Mutating a nanobody against a Caldilineaceae acyl-CoA thioesterase

Target, an acyl-CoA thioesterase from unclassified Caldilineaceae: MARNAQIDVAVQFSETDLMGVAHHAAWVTWLEMGRLALIDGSGLPYTEIARTHHLSVVSVSLRIRRPLVFGDVARITTVLDNVGSRKVCFAYELHHKHSGVLVGTGATEHVCVDLEGRSSRLPDRVVAALRHEPAQPR

Starting nanobody: QVQLVESGGGLVQPGGSLRLSCAASGFTFSSYSMNWYRQVPGQGLEWVTSISVVGEEYYADSVKGRFTVSRDNPKSTVSLQMNSLKPEDTGVYYCMAVKIGRYFEDHWGQGTQVTVSS

Structure prediction before any mutation:
Amino acid sequence: MARNAQIDVAVQFSETDLMGVAHHAAWVTWLEMGRLALIDGSGLPYTEIARTHHLSVVSVSLRIRRPLVFGDVARITTVLDNVGSRKVCFAYELHHKHSGVLVGTGATEHVCVDLEGRSSRLPDRVVAALRHEPAQPR
Amino acid sequence: QVQLVESGGGLVQPGGSLRLSCAASGFTFSSYSMNWYRQVPGQGLEWVTSISVVGEEYYADSVKGRFTVSRDNPKSTVSLQMNSLKPEDTGVYYCMAVKIGRYFEDHWGQGTQVTVSS
Repeated sequence: MARNAQIDVAVQFSETDLMGVAHHAAWVTWLEMGRLALIDGSGLPYTEIARTHHLSVVSVSLRIRRPLVFGDVARITTVLDNVGSRKVCFAYELHHKHSGVLVGTGATEHVCVDLEGRSSRLPDRVVAALRHEPAQPR
Repeated sequence: QVQLVESGGGLVQPGGSLRLSCAASGFTFSSYSMNWYRQVPGQGLEWVTSISVVGEEYYADSVKGRFTVSRDNPKSTVSLQMNSLKPEDTGVYYCMAVKIGRYFEDHWGQGTQVTVSS
């Protein structure tokens, strides 16, 4: 089974438009929260990776199937879709927590860069952490 | 060729049970969230249950505690065990697959009739 994480995100008032509907930019932030939870749960937190490398977003795909409003809670399941030598992809499934209905799906693609922003290989320990290898104490 | 084929529908008395099955082919089953919807006479299409790519189960309030969804990824099947059936559960039940990832694809089965009648 691919590495995954689940989080719950409460829709904030500041994330909504005049109709009380969560703006699509908020959904993109929720995807970020989901993938950070997956990475951090691997035993190699993003803050550790960030000392030498970054995962730079090169694409975001989002399908909103139902709107969410202030007061709703989204449950976000994030899974590792693919990990290559220089690229990592995540996939997302979002449900309205209370009702259980599927409210959206998404995907993000990332390239590994060094601290100067130049394309780089993923460190071996990052690839190992993401591929469901046991987390190691630092 | 993508195909979803539902089976297991039929006529049952209130309080009875049915088990629906949906056989999938033509796509990578494990990459899809699997869903059951029903078309109730005189009403719109109603979501019933989902089972995510990681096996998490979601249920509409009207079926919680009575229905159980499951998936068998090696066999590319999703099943719906329906217990304590009520006349309100009567309808055409559709299996629906939602691709998770970069490409947005929905696939629908042809439906199977469930009739709960005294």

The site is a face of target strands with Glu93 among Thr77, Val79, Ala91 and His95, flanked by Arg63, Arg75 and the loop from His98 to Leu102. Numbering runs sequentially along each chain and follows no antibody scheme. Every structure and outcome here is a computational prediction, with nothing measured in the laboratory. Each mutant is compared with the parent sequence, the best design up to that point.

The first mutant is V53N, in CDR2, where the backbone of Val53 hydrogen-bonds to target Glu93. It ranks far lower. The complex can no longer be modelled with confidence, perhaps because valine's branched, nonpolar side chain helps seat the loop.

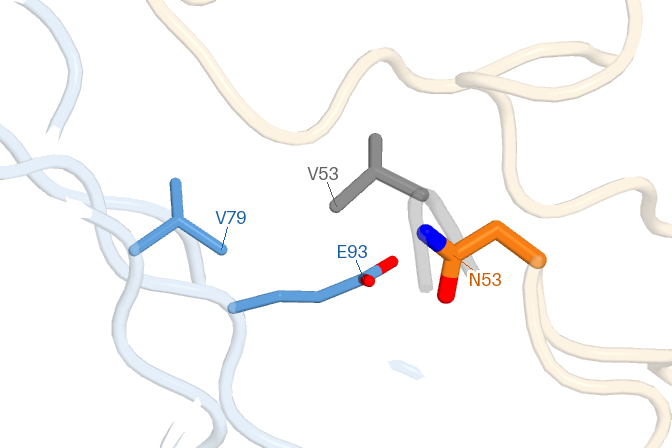
V53N, with the old side chain in gray, the new one in orange, and target Val79 and Glu93 in blue. The close-ups each come from a single predicted structure, whose polar contacts are dashed; the text follows the consensus of the predictions, so the two can differ.

S52T adds a methyl group to the neighbouring serine, which only grazes target Glu93. The result is a predicted loss. No reliable binding geometry emerges, which suggests that there is little spare room here.

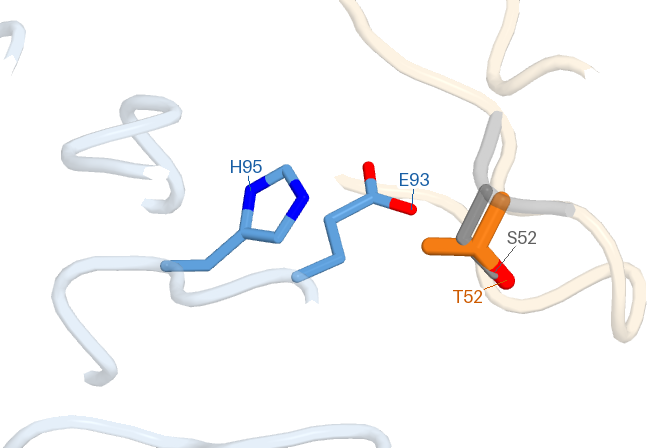
S52T beside target Glu93 and His95.

K99A shortens a CDR3 lysine that makes only glancing contact with target Thr105. This mutant ranks higher and becomes the parent sequence. Alanine touches Thr105 just as lightly, so the contacts do not explain the gain; shedding a flexible, unpaired charge may help.

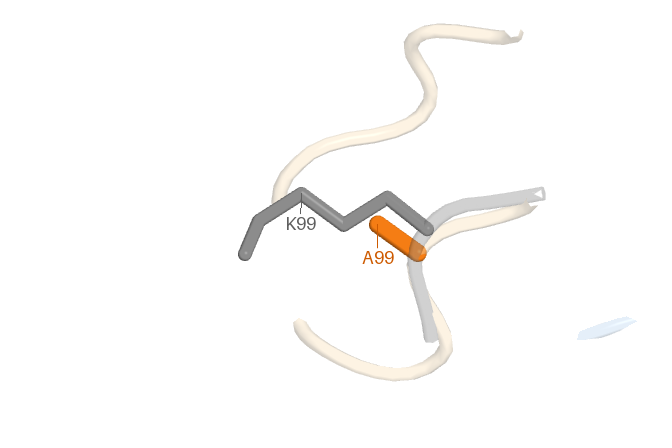
K99A, with no target residue near enough to be drawn.

I100W/F104Y enlarges two CDR3 residues. Ile100 rests on target Ala91 and Glu93, while Phe104 lies against Ser61, Leu62, Arg63 and Gly106 and makes a backbone hydrogen bond to Arg63. The predicted loss is large. The nanobody's placement becomes uncertain; crowding is plausible, but neither mutation can be blamed individually.

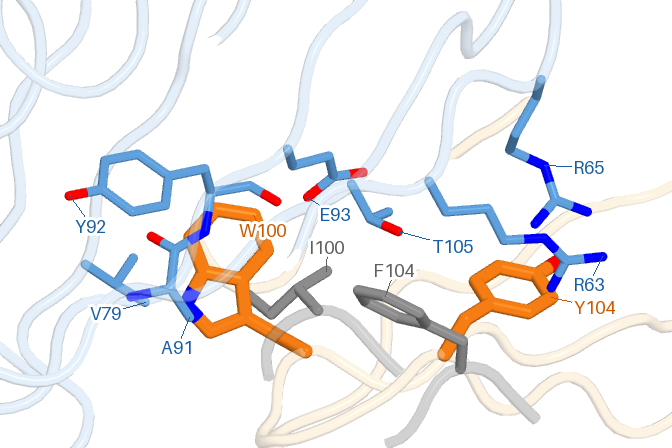
I100W/F104Y laid onto the parent's pose, with target Arg63, Arg65, Ala91 and Glu93 among the residues drawn.

S52M puts a long, nonpolar side chain in place of the serine that brushes target Glu93. The mutant falls far below the parent sequence. As with threonine, no dependable complex is predicted, and the heavier penalty for the bigger residue fits a cramped position.

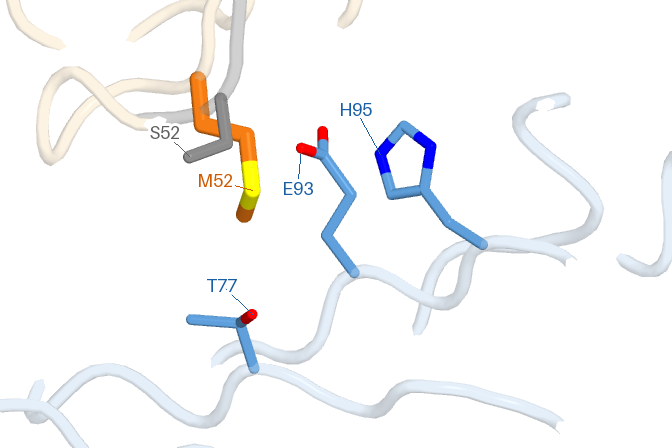
S52M near target Thr77, Glu93 and His95.

V53A trims the valine whose backbone bonds to target Glu93. A large predicted loss follows. The hydrogen bond survives, so that bond alone is not enough. Since asparagine also fares badly, valine probably contributes through its shape and nonpolar bulk.

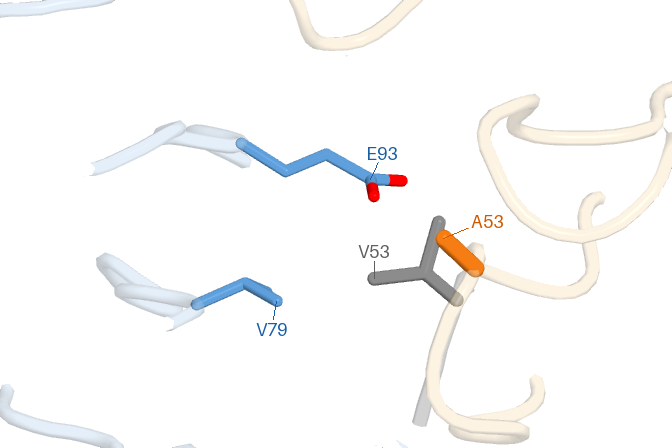
V53A with target Val79 and Glu93.

In CDR1, S33D replaces a serine that hydrogen-bonds to target Glu93. It ranks much lower. The model cannot place this mutant confidently, probably because a hydroxyl able to donate a hydrogen bond has become a carboxylate that repels the glutamate.

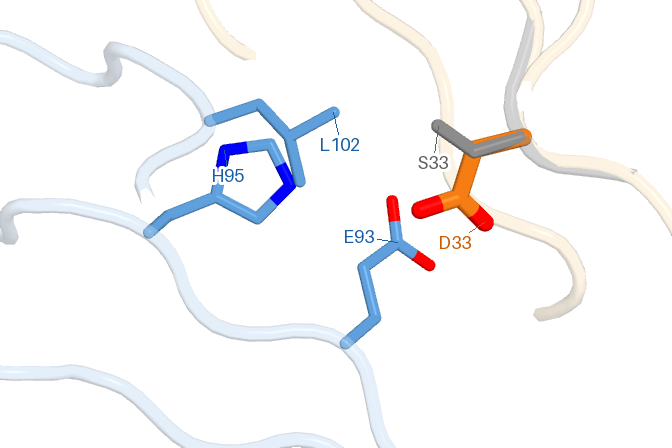
S33D laid onto the parent's pose, near target Glu93, His95 and Leu102.

Y58R exchanges a CDR2 tyrosine, which lies against target His95 and Gly100, for arginine. The prediction is a steep loss. The binding geometry becomes unreliable. A flexible cation is probably a poor substitute for an aromatic ring here, especially near target Arg75.

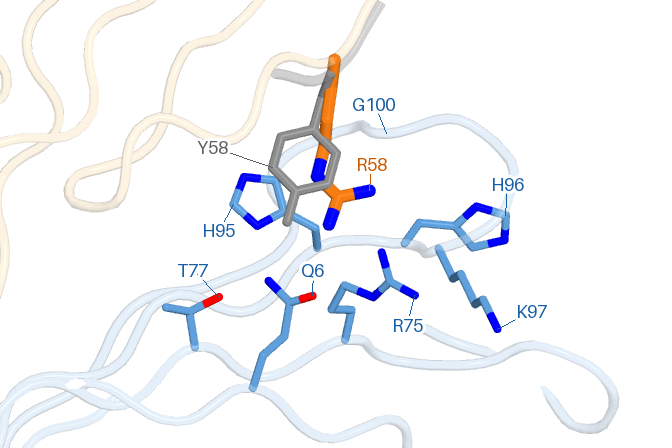
Y58R among target residues including Arg75, His95, Lys97 and Gly100.

F104P removes the ring that covers target Ser61 to Arg63 and Gly106, at a position whose backbone bonds to Arg63. The mutant ranks lower. Proline retains only packing against Arg63, and the hydrogen bond is gone. Its smaller surface and constrained backbone, which has no amide hydrogen, probably suit this strand less well.

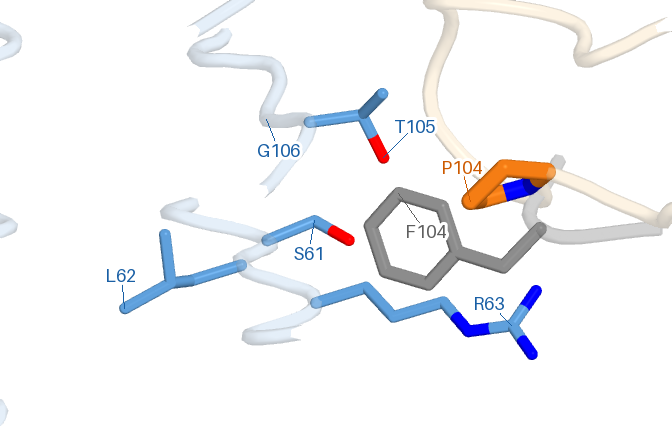
F104P beside target Ser61, Leu62, Arg63, Thr105 and Gly106.

I100V takes one carbon from the isoleucine resting on target Ala91 and Glu93. It gives a predicted gain and is carried forward with K99A. Valine packs against Tyr92 and Glu93, and the shorter branched side chain may let CDR3 settle more comfortably onto the strand.

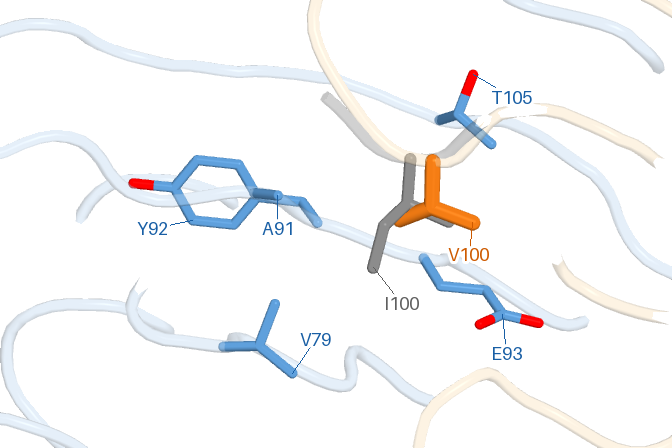
I100V with target Val79, Ala91, Tyr92, Glu93 and Thr105.

V54T swaps a methyl for a hydroxyl on a CDR2 valine that contacts target Asn4 and Thr77. This mutant ranks far below its parent. Threonine touches the same two residues, so the contacts offer no explanation. One possibility is the cost of partly burying a hydroxyl without a good partner.

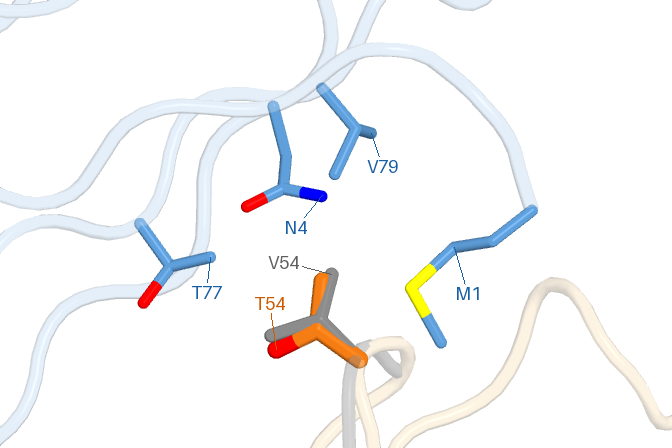
V54T near target Met1, Asn4, Thr77 and Val79.

S31K/E57P changes one residue in CDR1 and one in CDR2, neither of which has a steady contact with the target. The pair ranks higher, and both mutations join the parent sequence. Lys31 forms a salt bridge with target Asp81, while Pro57 still has no steady contact but might stiffen its loop. The salt bridge is an appealing explanation, although neither mutation is tested alone.

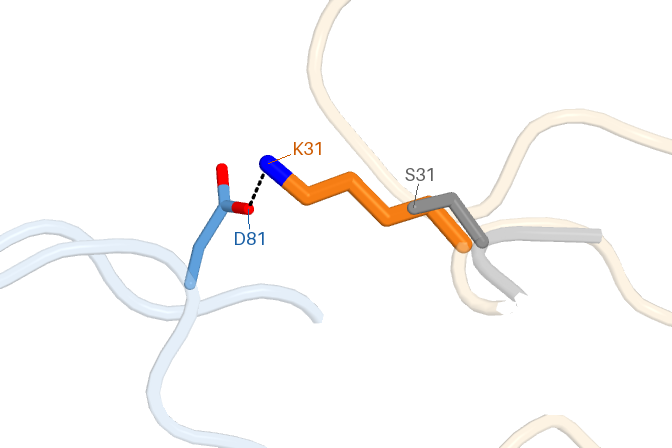
The S31K mutation beside target Asp81.

Y58N places a small amide where the tyrosine now touches target Arg75, His95 and Gly100. There is a large predicted loss. Asparagine keeps only the Gly100 contact. Taken with the arginine mutant, this suggests that the position needs a broad, flat ring.

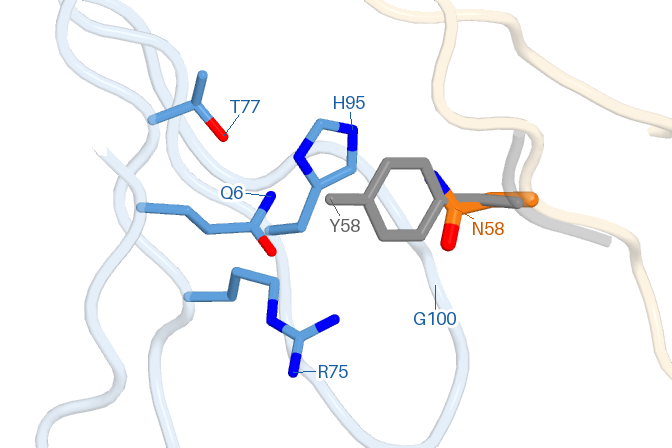
Y58N with target Gln6, Arg75, Thr77, His95 and Gly100.

V100K/G101N alters adjacent CDR3 residues: Val100 sits on target Ala91, Tyr92 and Glu93, and Gly101 skims Ala91, Gly106 and Ala107. The mutant drops far in rank. No trustworthy complex is modelled, despite the lysine's potential to pair with Glu93. Either larger, polar side chain could crowd this close approach, and their effects cannot be separated.

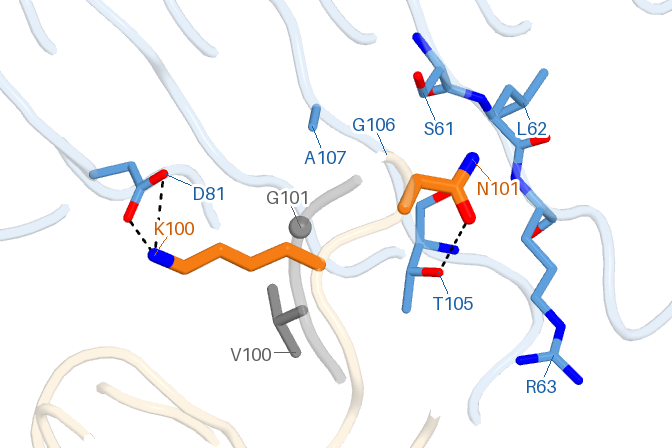
V100K/G101N among target residues including Asp81, Thr105, Gly106 and Ala107.

S50V makes a CDR2 serine, which has only faint contact with target His95, larger and nonpolar. The outcome is a predicted loss. Valine does pack against His95, so an added contact need not be an improvement. The extra bulk may disturb neighbouring residues, though the contacts leave the cause open.

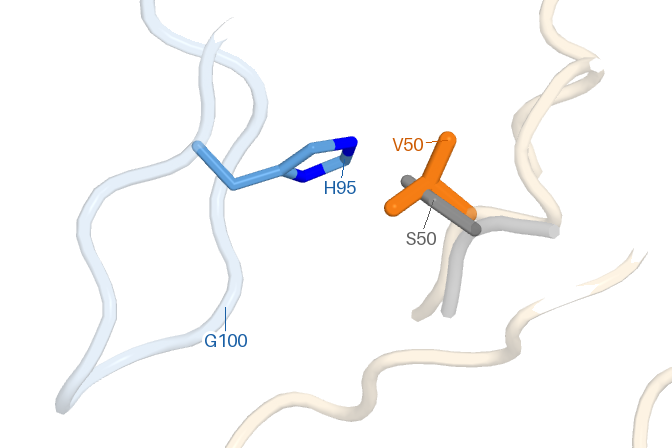
S50V next to target His95 and Gly100.

K31S/V100I restores two starting residues, replacing the lysine paired with target Asp81 and the valine on Ala91, Tyr92 and Glu93. It ranks far lower. The salt bridge disappears, and isoleucine touches Ala91, Glu93 and Thr105 but not Tyr92. This agrees with the earlier preference for valine, although it does not isolate the contribution of Lys31.

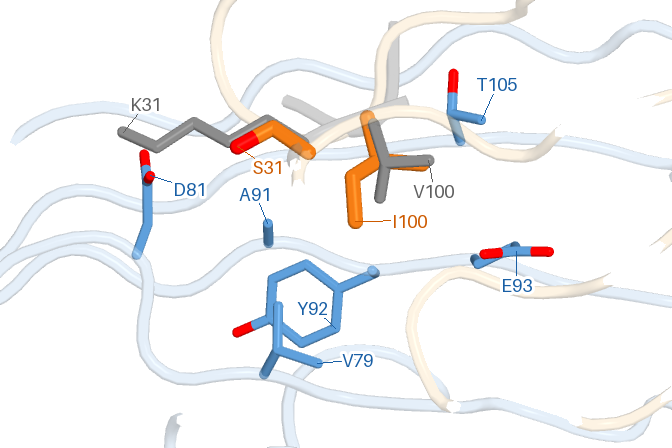
K31S/V100I with target residues including Asp81, Ala91, Tyr92, Glu93 and Thr105.

The best design is therefore S31K/E57P/K99A/I100V, which ranks far higher than the starting nanobody and has a confidently predicted interface.

Final sequence: QVQLVESGGGLVQPGGSLRLSCAASGFTFSKYSMNWYRQVPGQGLEWVTSISVVGEPYYADSVKGRFTVSRDNPKSTVSLQMNSLKPEDTGVYYCMAVAVGRYFEDHWGQGTQVTVSS

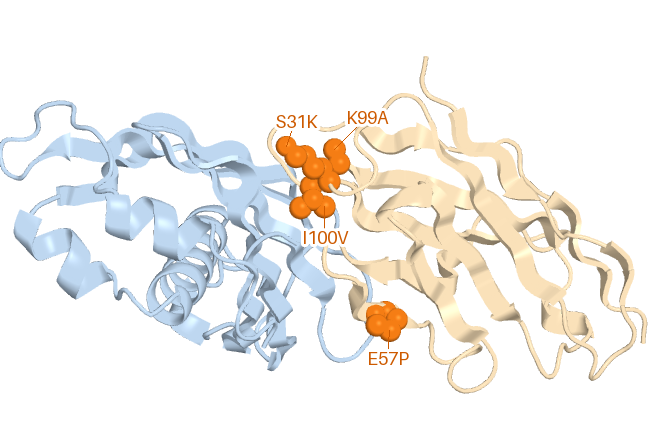
The final complex, with the target in pale blue, the nanobody in pale orange and the mutated side chains as orange spheres.

For this target, the predictions favor a close fit around its Glu93, with hydrogen bonds from the nanobody's Ser33 hydroxyl and Val53 backbone. They favor compact, nonpolar valines at binder positions 53, 54 and 100, small serines at 50 and 52, and alanine over lysine at 99. Aromatic rings are preferred at 58, against target Arg75, His95 and Gly100, and at 104, along target Ser61 to Arg63.

Around this core, the modelled interface pairs binder Lys31 with target Asp81, Glu56 with target Arg75, and Asp106 with target Arg63 and Arg65. Binder Trp47 and Val98 pack against the target's loops. None of these five positions is tested by itself, so their individual worth is unknown. The predictions argue against a negative charge at binder position 33, extra bulk at 50, 52 or 100, polar replacements for the CDR2 valines, and the loss of the ring at 58 or 104.